The target is a polyketide cyclase from Archaea, possibly a single domain of it.

Target sequence: MPKLERTIDIAASQDKVWQIIDDDDNYPKWNIVVNEVTKLGEGNYFFKTNVGDITSTRIETNAPESLAATQEGSPMTSLGYILKPKGDIIEATIWTEFDDANQETILGIAGEMLLKSLKKYAEHLESGGNPDEFNKK

Starting binder sequence: SERLRREFFRSLLRFVRLLKEQGNNDADAIELERSVEAAAADPDATEAEIDRQLRNLERYVAKLDARQEAQ

In silico complex, binder last:
């Protein structure tokens, strides 16, 4: 199964970034593809997204370092985040496994966009920004 | 397969529209969307058309990255 990774530096504490990625109920606030969320159960979420409906199931939670989920209905059949300290900032990696190798370029770019939206929100909060004033677009 | 190619073009079109929704609505984005729409509607589109549209996307994203680096 094809796999890809993308990495970005985020000027925010690891705890702050972790709380963002671990809180699926709040994904519509910052995640540019997720428009609505419904909790289906522990670690199980339904996302209405710009690219279709996705059912997400959490399969790994290693706080505050990494998490992973499977995604039914997504070209990204699984997706995860890895956070590493890098001095005063953190290095955030998104990775995905996908079935269709033809989509590697699209999914690589989507991964970069997801990381950029995470960075934008995390740095907004780190600077003392009000979550209610954040515009993810 | 033809079904998988059609699904690929539809996914690509949704992704290009997401890029435009993020404020990337320049002439290049409009042309990229038009080109992908045409490929999605073409029953004779082949694997070569997938490769062509991926190169078009990569070219456009490289322009976006260059703008961001200049800021």
């Amino acid at each position: 199964m094809p796999k890809l990774e993308r990495t970005i530096d985020i000027a925010a504490s690891q705890d702050k970034v972790w709380q963002i990625i671990d809180d699926d109920d709040n994904y519509p606030k910052w995640n540019i593809v997720v428009n609505e969320v419904t909790k289906l159960g522990e670690g199980n979420y339904f996302f209405k997204t710009n690219v279709g409906d996705i059912t997400s199931t959490r399969i790994e939670t290693n706080a505050p370092e990494s998490l992973a989920a499977t995604q039914e209905g997504s070209p990204m059949t699984s997706l995860g985040y890895i956070l590493k300290p890098k001095g005063d900032i953190i290095e955030a990696t998104i990775w995905t496994e996908f079935d269709d190798a033809n989509q590697e370029t699209i999914l690589g770019i989507a991964g970069e966009m997801l990381l950029k939206s995470l960075k934008k929100y995390a740095e907004h909060l780190e600077s003392g920004g009000n979550p209610d004033e954040f515009n993810k677009k | 397969s033809e079904r998988l190619r059609r699904e690929f073009f539809r996914s690509l079109l949704r992704f290009v529209r997401l890029l435009k929704e993020q404020g990337n609505n320049d002439a290049d984005a409009i042309e990229l969307e038009r080109s992908v729409e045409a490929a999605a509607a073409d029953p004779d589109a082949t694997e070569a058309e997938i490769d062509r549209q991926l190169r078009n996307l990569e070219r456009y994203v490289a322009k976006l990255d260059a703008r961001q680096e200049a800021q």

All structures and binding outcomes here are computed predictions, and none comes from an experiment.

## Step 1: L18F

The starting minibinder is the first template. What does L18F, in its helix 1, do?

Prediction: The modelled interaction gets stronger, and L18F joins the template. Leucine meets only target N50, whereas phenylalanine also reaches I32, V33 and M113. The ring probably fills the space between the target's loops and helix well enough to outweigh contacts lost elsewhere, including binder E21's hydrogen bond to N50.

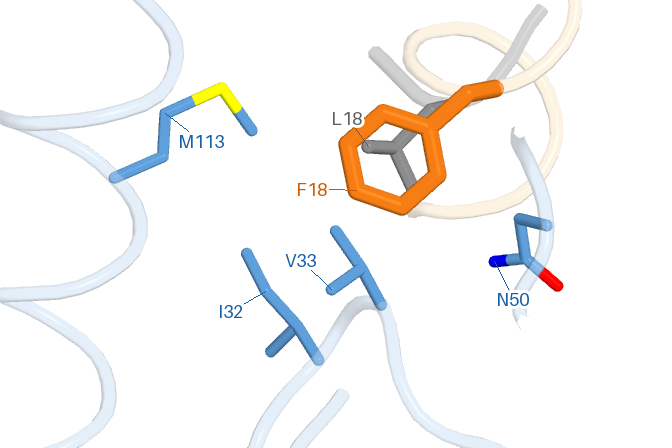
L18F beside target I32, V33, N50 and M113, with the old side chain gray, the new one orange and target residues blue. These views use one predicted model apiece and draw its polar contacts as dashes; some don't hold up in repeat predictions, and the text doesn't count them.

## Step 2: L57D

How does the template respond to L57D in helix 3?

Prediction: Predicted binding is far weaker, so L57 stays. Leucine rests against target I106 and I109, while the variant cannot be placed reliably. Burying a charge against these nonpolar residues is likely too costly.

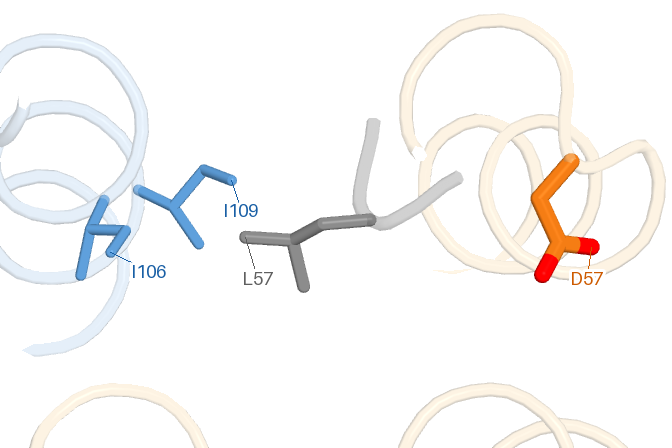
L57D laid onto the template's pose, with target I106 and I109.

## Step 3: F15V

What follows from F15V in binder helix 1?

Prediction: The modelled interaction gets much weaker, and F15 is kept. Its ring spans target I106, I109, A110 and M113; with valine, no dependable bound arrangement emerges. Valine is also hydrophobic, but presumably too small to cover this patch.

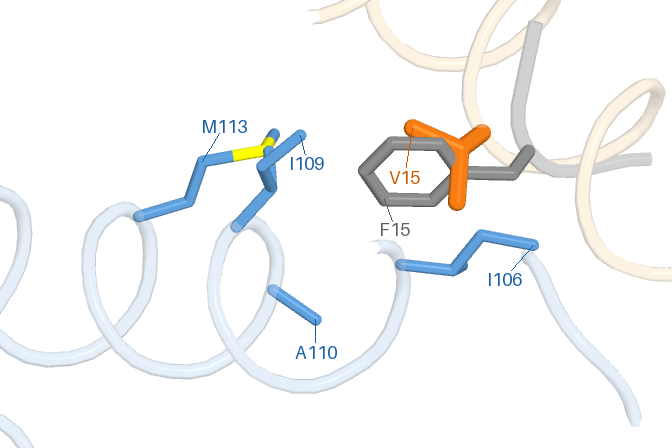
F15V with target I106, I109, A110 and M113.

## Step 4: D65G

D65G removes a side chain from binder helix 3. What is the effect?

Prediction: Predicted binding is weaker, so D65 remains. Aspartate forms a salt bridge with target K116, despite lying near the target's acidic E112. Glycine makes no lasting contact. The missing bridge is a likely cause, and glycine may also loosen the helix.

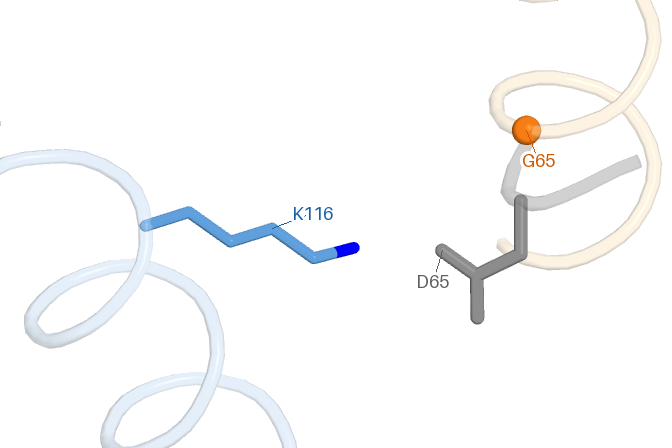
D65G with target K116.

## Step 5: D65E

How does D65E compare at the same position?

Prediction: Predicted binding is about the same, and the template keeps D65. Glutamate retains both the bridge to target K116 and the closeness to E112, suggesting that charge matters more than length. Binder E21 regains its hydrogen bond to target N50, without evident benefit.

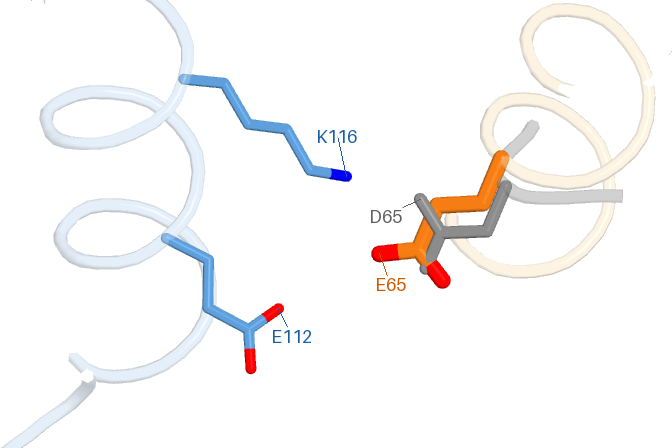
D65E with target E112 and K116.

## Step 6: E58K

What happens when E58K reverses a charge in binder helix 3?

Prediction: The modelled interaction is essentially unchanged, and E58 stays. Both side chains lie against target T105. That contact may rely on their carbon stems, leaving the charge at the tip unimportant.

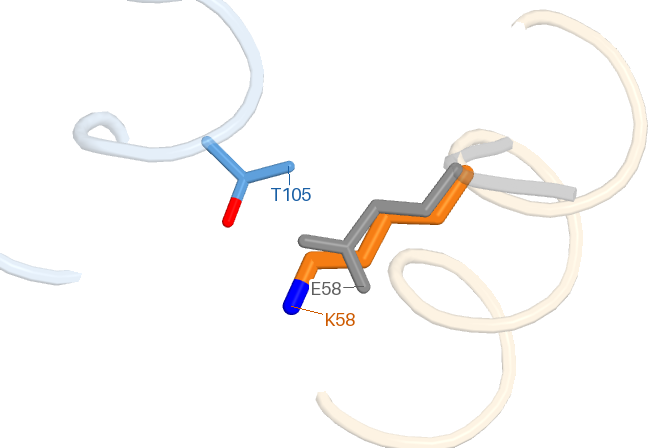
E58K with target T105.

## Step 7: E47Q

E47Q swaps an acid for an amide in binder helix 3. How does it fare?

Prediction: Predicted binding is far stronger, and E47Q is carried forward. In the template, glutamate only grazes target N102; glutamine forms a hydrogen bond with it. A neutral amide can both donate and accept such bonds and sheds water more easily, which may explain the gain. It comes even though binder R14 loses its hydrogen bond to the backbone of target V51.

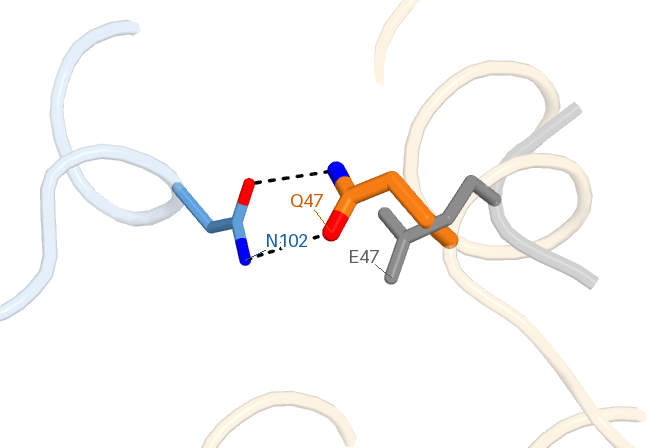
E47Q with target N102.

## Step 8: L12K

With F18 and Q47 in the template, what does L12K in helix 1 do?

Prediction: The modelled interaction gets far weaker, and the edit is dropped. Lysine touches target I106 as leucine does, but binder F8 loses its contact there. A charge probably disturbs this nonpolar cluster.

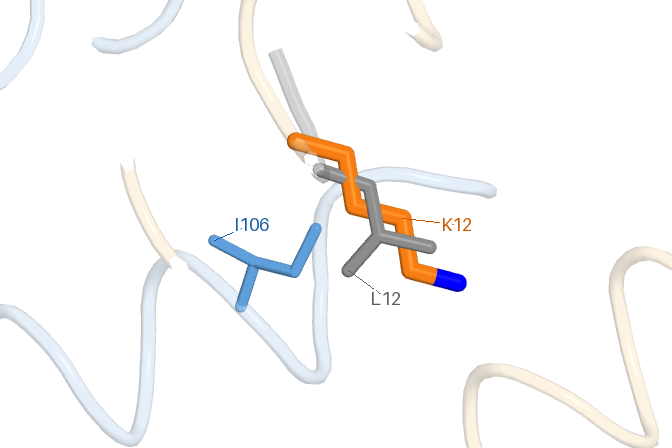
L12K with target I106.

## Step 9: L12V

What if the edit is L12V instead?

Prediction: Predicted binding is again much weaker, so L12 stays. Valine still meets target I106, and binder F8 again parts from it. Being nonpolar seems insufficient here: leucine's length and shape may help position its neighbor.

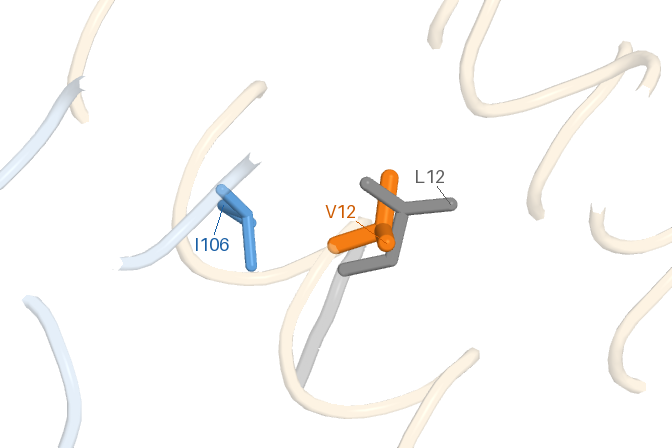
L12V with target I106.

## Step 10: I50E

What is the result of I50E in binder helix 3?

Prediction: The modelled interaction gets much weaker, and I50 is retained. Isoleucine sits against target N102, which glutamate scarcely brushes. Binder Q47 loses its hydrogen bond to N102, while binder Q22 and L57 separate from target I32 and I106, respectively. Isoleucine may brace the fit around N102.

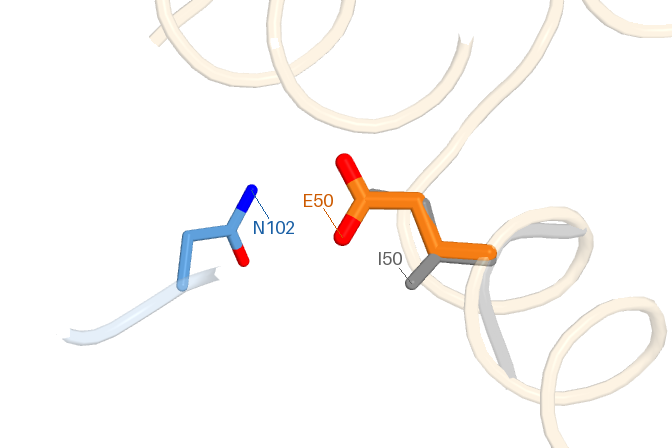
I50E with target N102, the old binder laid onto the new pose.

## Step 11: F15K

Back in binder helix 1, how does F15K fare?

Prediction: Predicted binding is far weaker, leaving the template as it is. Phenylalanine covers target I106, I109, A110 and M113, but the lysine variant has no convincing placement. Together with F15V, this suggests a need for both bulk and nonpolar character.

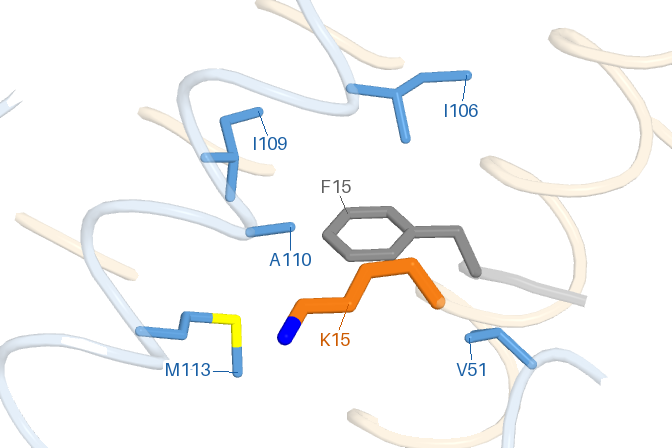
F15K laid onto the template's pose, with target V51, I106, I109, A110 and M113.

## Step 12: I50N

I50N puts a neutral polar residue in binder helix 3. What follows?

Prediction: The modelled interaction gets far weaker, so I50 stays. Asparagine fails to keep isoleucine's contact with target N102, and binder Q22, Q47 and L57 suffer the same losses as with I50E. Binder R14 regains its bond to the target V51 backbone, which does not compensate. Lost hydrophobic bulk therefore seems a better explanation for both edits than charge alone.

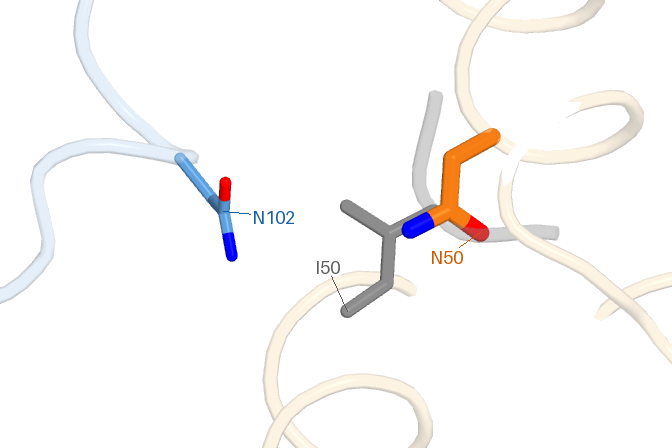
I50N with target N102.

## Step 13: F18W

What does enlarging a ring in binder helix 1 with F18W do?

Prediction: Predicted binding is much weaker, and F18 remains. Tryptophan keeps the contacts with target I32, V33, N50 and M113 and adds a hydrogen bond to the I32 backbone. However, binder F15 loses target M113, and binder Q22 loses I32. The larger ring may crowd its neighbors away.

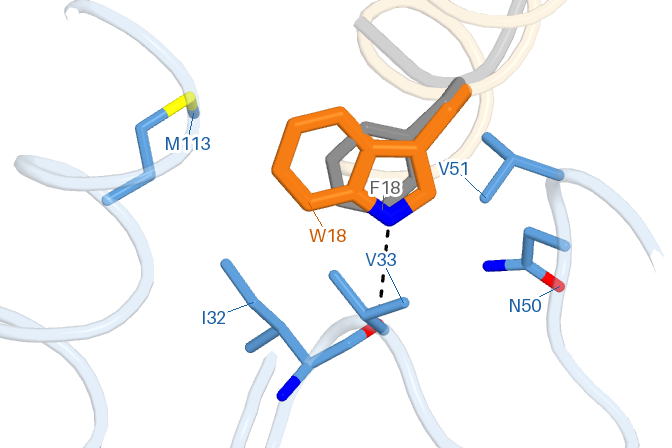
F18W with target I32, V33, N50, V51 and M113.

## Step 14: F18I

How does F18I, a branched side chain in place of the ring, compare?

Prediction: The modelled interaction gets far weaker, and the edit is set aside. Isoleucine reaches target V33 and N50 but misses I32 and M113. Binder Q22 also leaves I32, and binder Q47 and I50 lose their interactions with target N102. Like the original leucine, isoleucine seems unable to span the site.

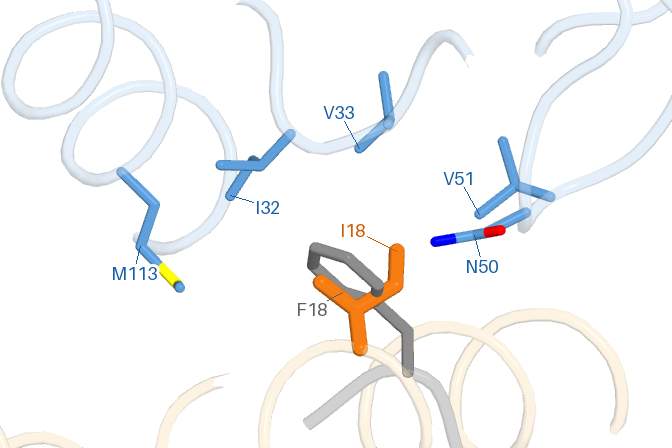
F18I with target I32, V33, N50, V51 and M113.

## Step 15: F18H

And what about F18H at this binder position?

Prediction: Predicted binding is far weaker, so the template keeps F18. Histidine still touches target I32, V33 and N50 and gains a hydrogen bond to N50, but no longer reaches M113. Its smaller, more polar ring probably suits this largely hydrophobic site poorly.

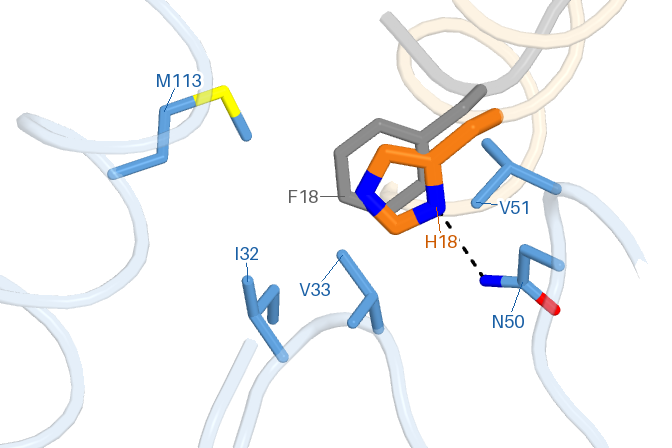
F18H with target I32, V33, N50, V51 and M113.

## Step 16: Q68E

Q68E adds a charge near the end of binder helix 3. What is the effect?

Prediction: The modelled interaction gets stronger, and Q68E enters the template. Glutamine makes only a glancing contact with target K116, whereas glutamate forms a salt bridge. Binder D65 keeps its own bridge to that lysine, so added electrostatic attraction is the likely reason.

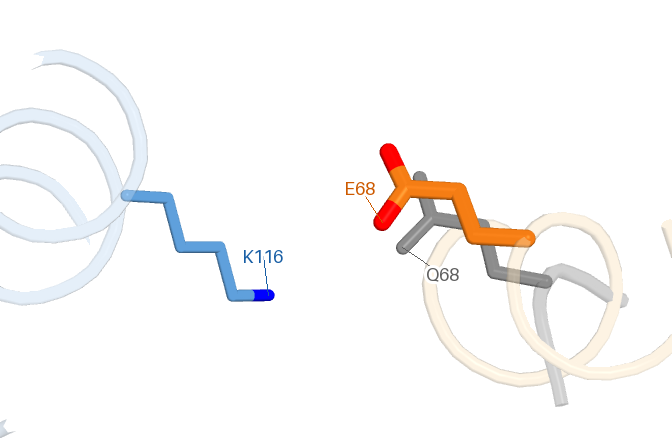
Q68E with target K116.

## Step 17: L54E

How does this template respond to L54E in helix 3?

Prediction: Predicted binding is weaker, and L54 stays. Either residue lies against target T105, but with glutamate, binder Q47 loses its hydrogen bond to target N102 and binder I50 loses its contact there. Binder E7 also ends up near the like charge of target D100. The edit may shift how the binder sits.

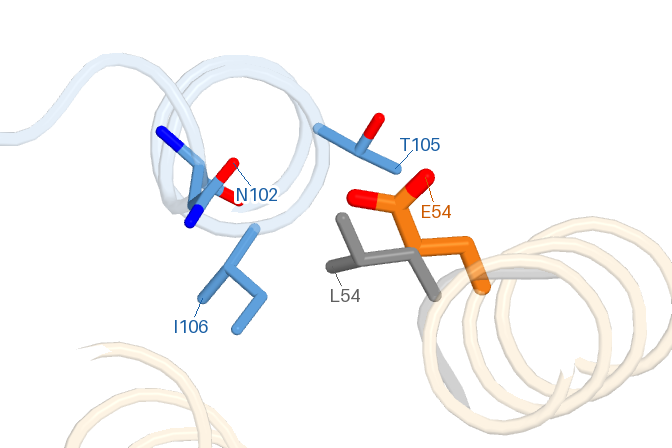
L54E with target N102, T105 and I106.

## What this target wants

The best design carries L18F, E47Q and Q68E. Its predicted binding is far stronger than the start's, and its interface is modelled with confidence.

Final binder sequence: SERLRREFFRSLLRFVRFLKEQGNNDADAIELERSVEAAAADPDATQAEIDRQLRNLERYVAKLDAREEAQ

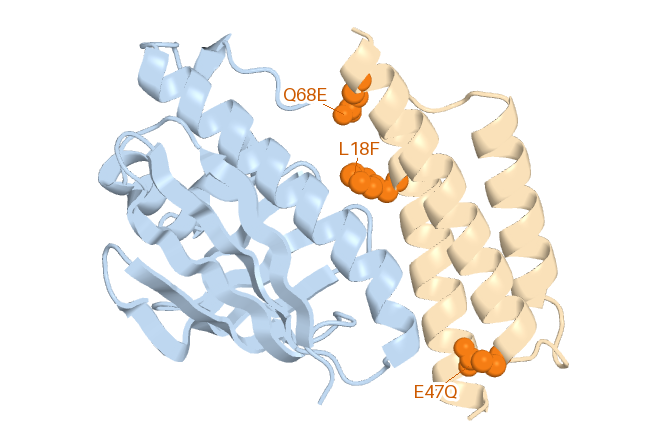
The final complex, with the target pale blue, the binder pale orange and the side chains from L18F, E47Q and Q68E as orange spheres.

The predictions favor a closely fitted hydrophobic center. Binder F15 covers the target helix from I106 to M113, flanked by binder L12 and L57, while binder F18 links target M113 to the loop residues I32, V33 and N50. Around target N102 and T105, they favor a neutral amide at binder position 47, supported by nonpolar I50 and L54. Opposite target K116, they favor acids at binder positions 65 and 68, with either aspartate or glutamate serving at 65. Binder position 58 tolerates glutamate or lysine.

They argue against lysine or valine at binder positions 12 and 15, acids at 50, 54 and 57, asparagine at 50 and glycine at 65. At position 18, they prefer phenylalanine to every larger, smaller or more polar residue tried, even those that add a hydrogen bond.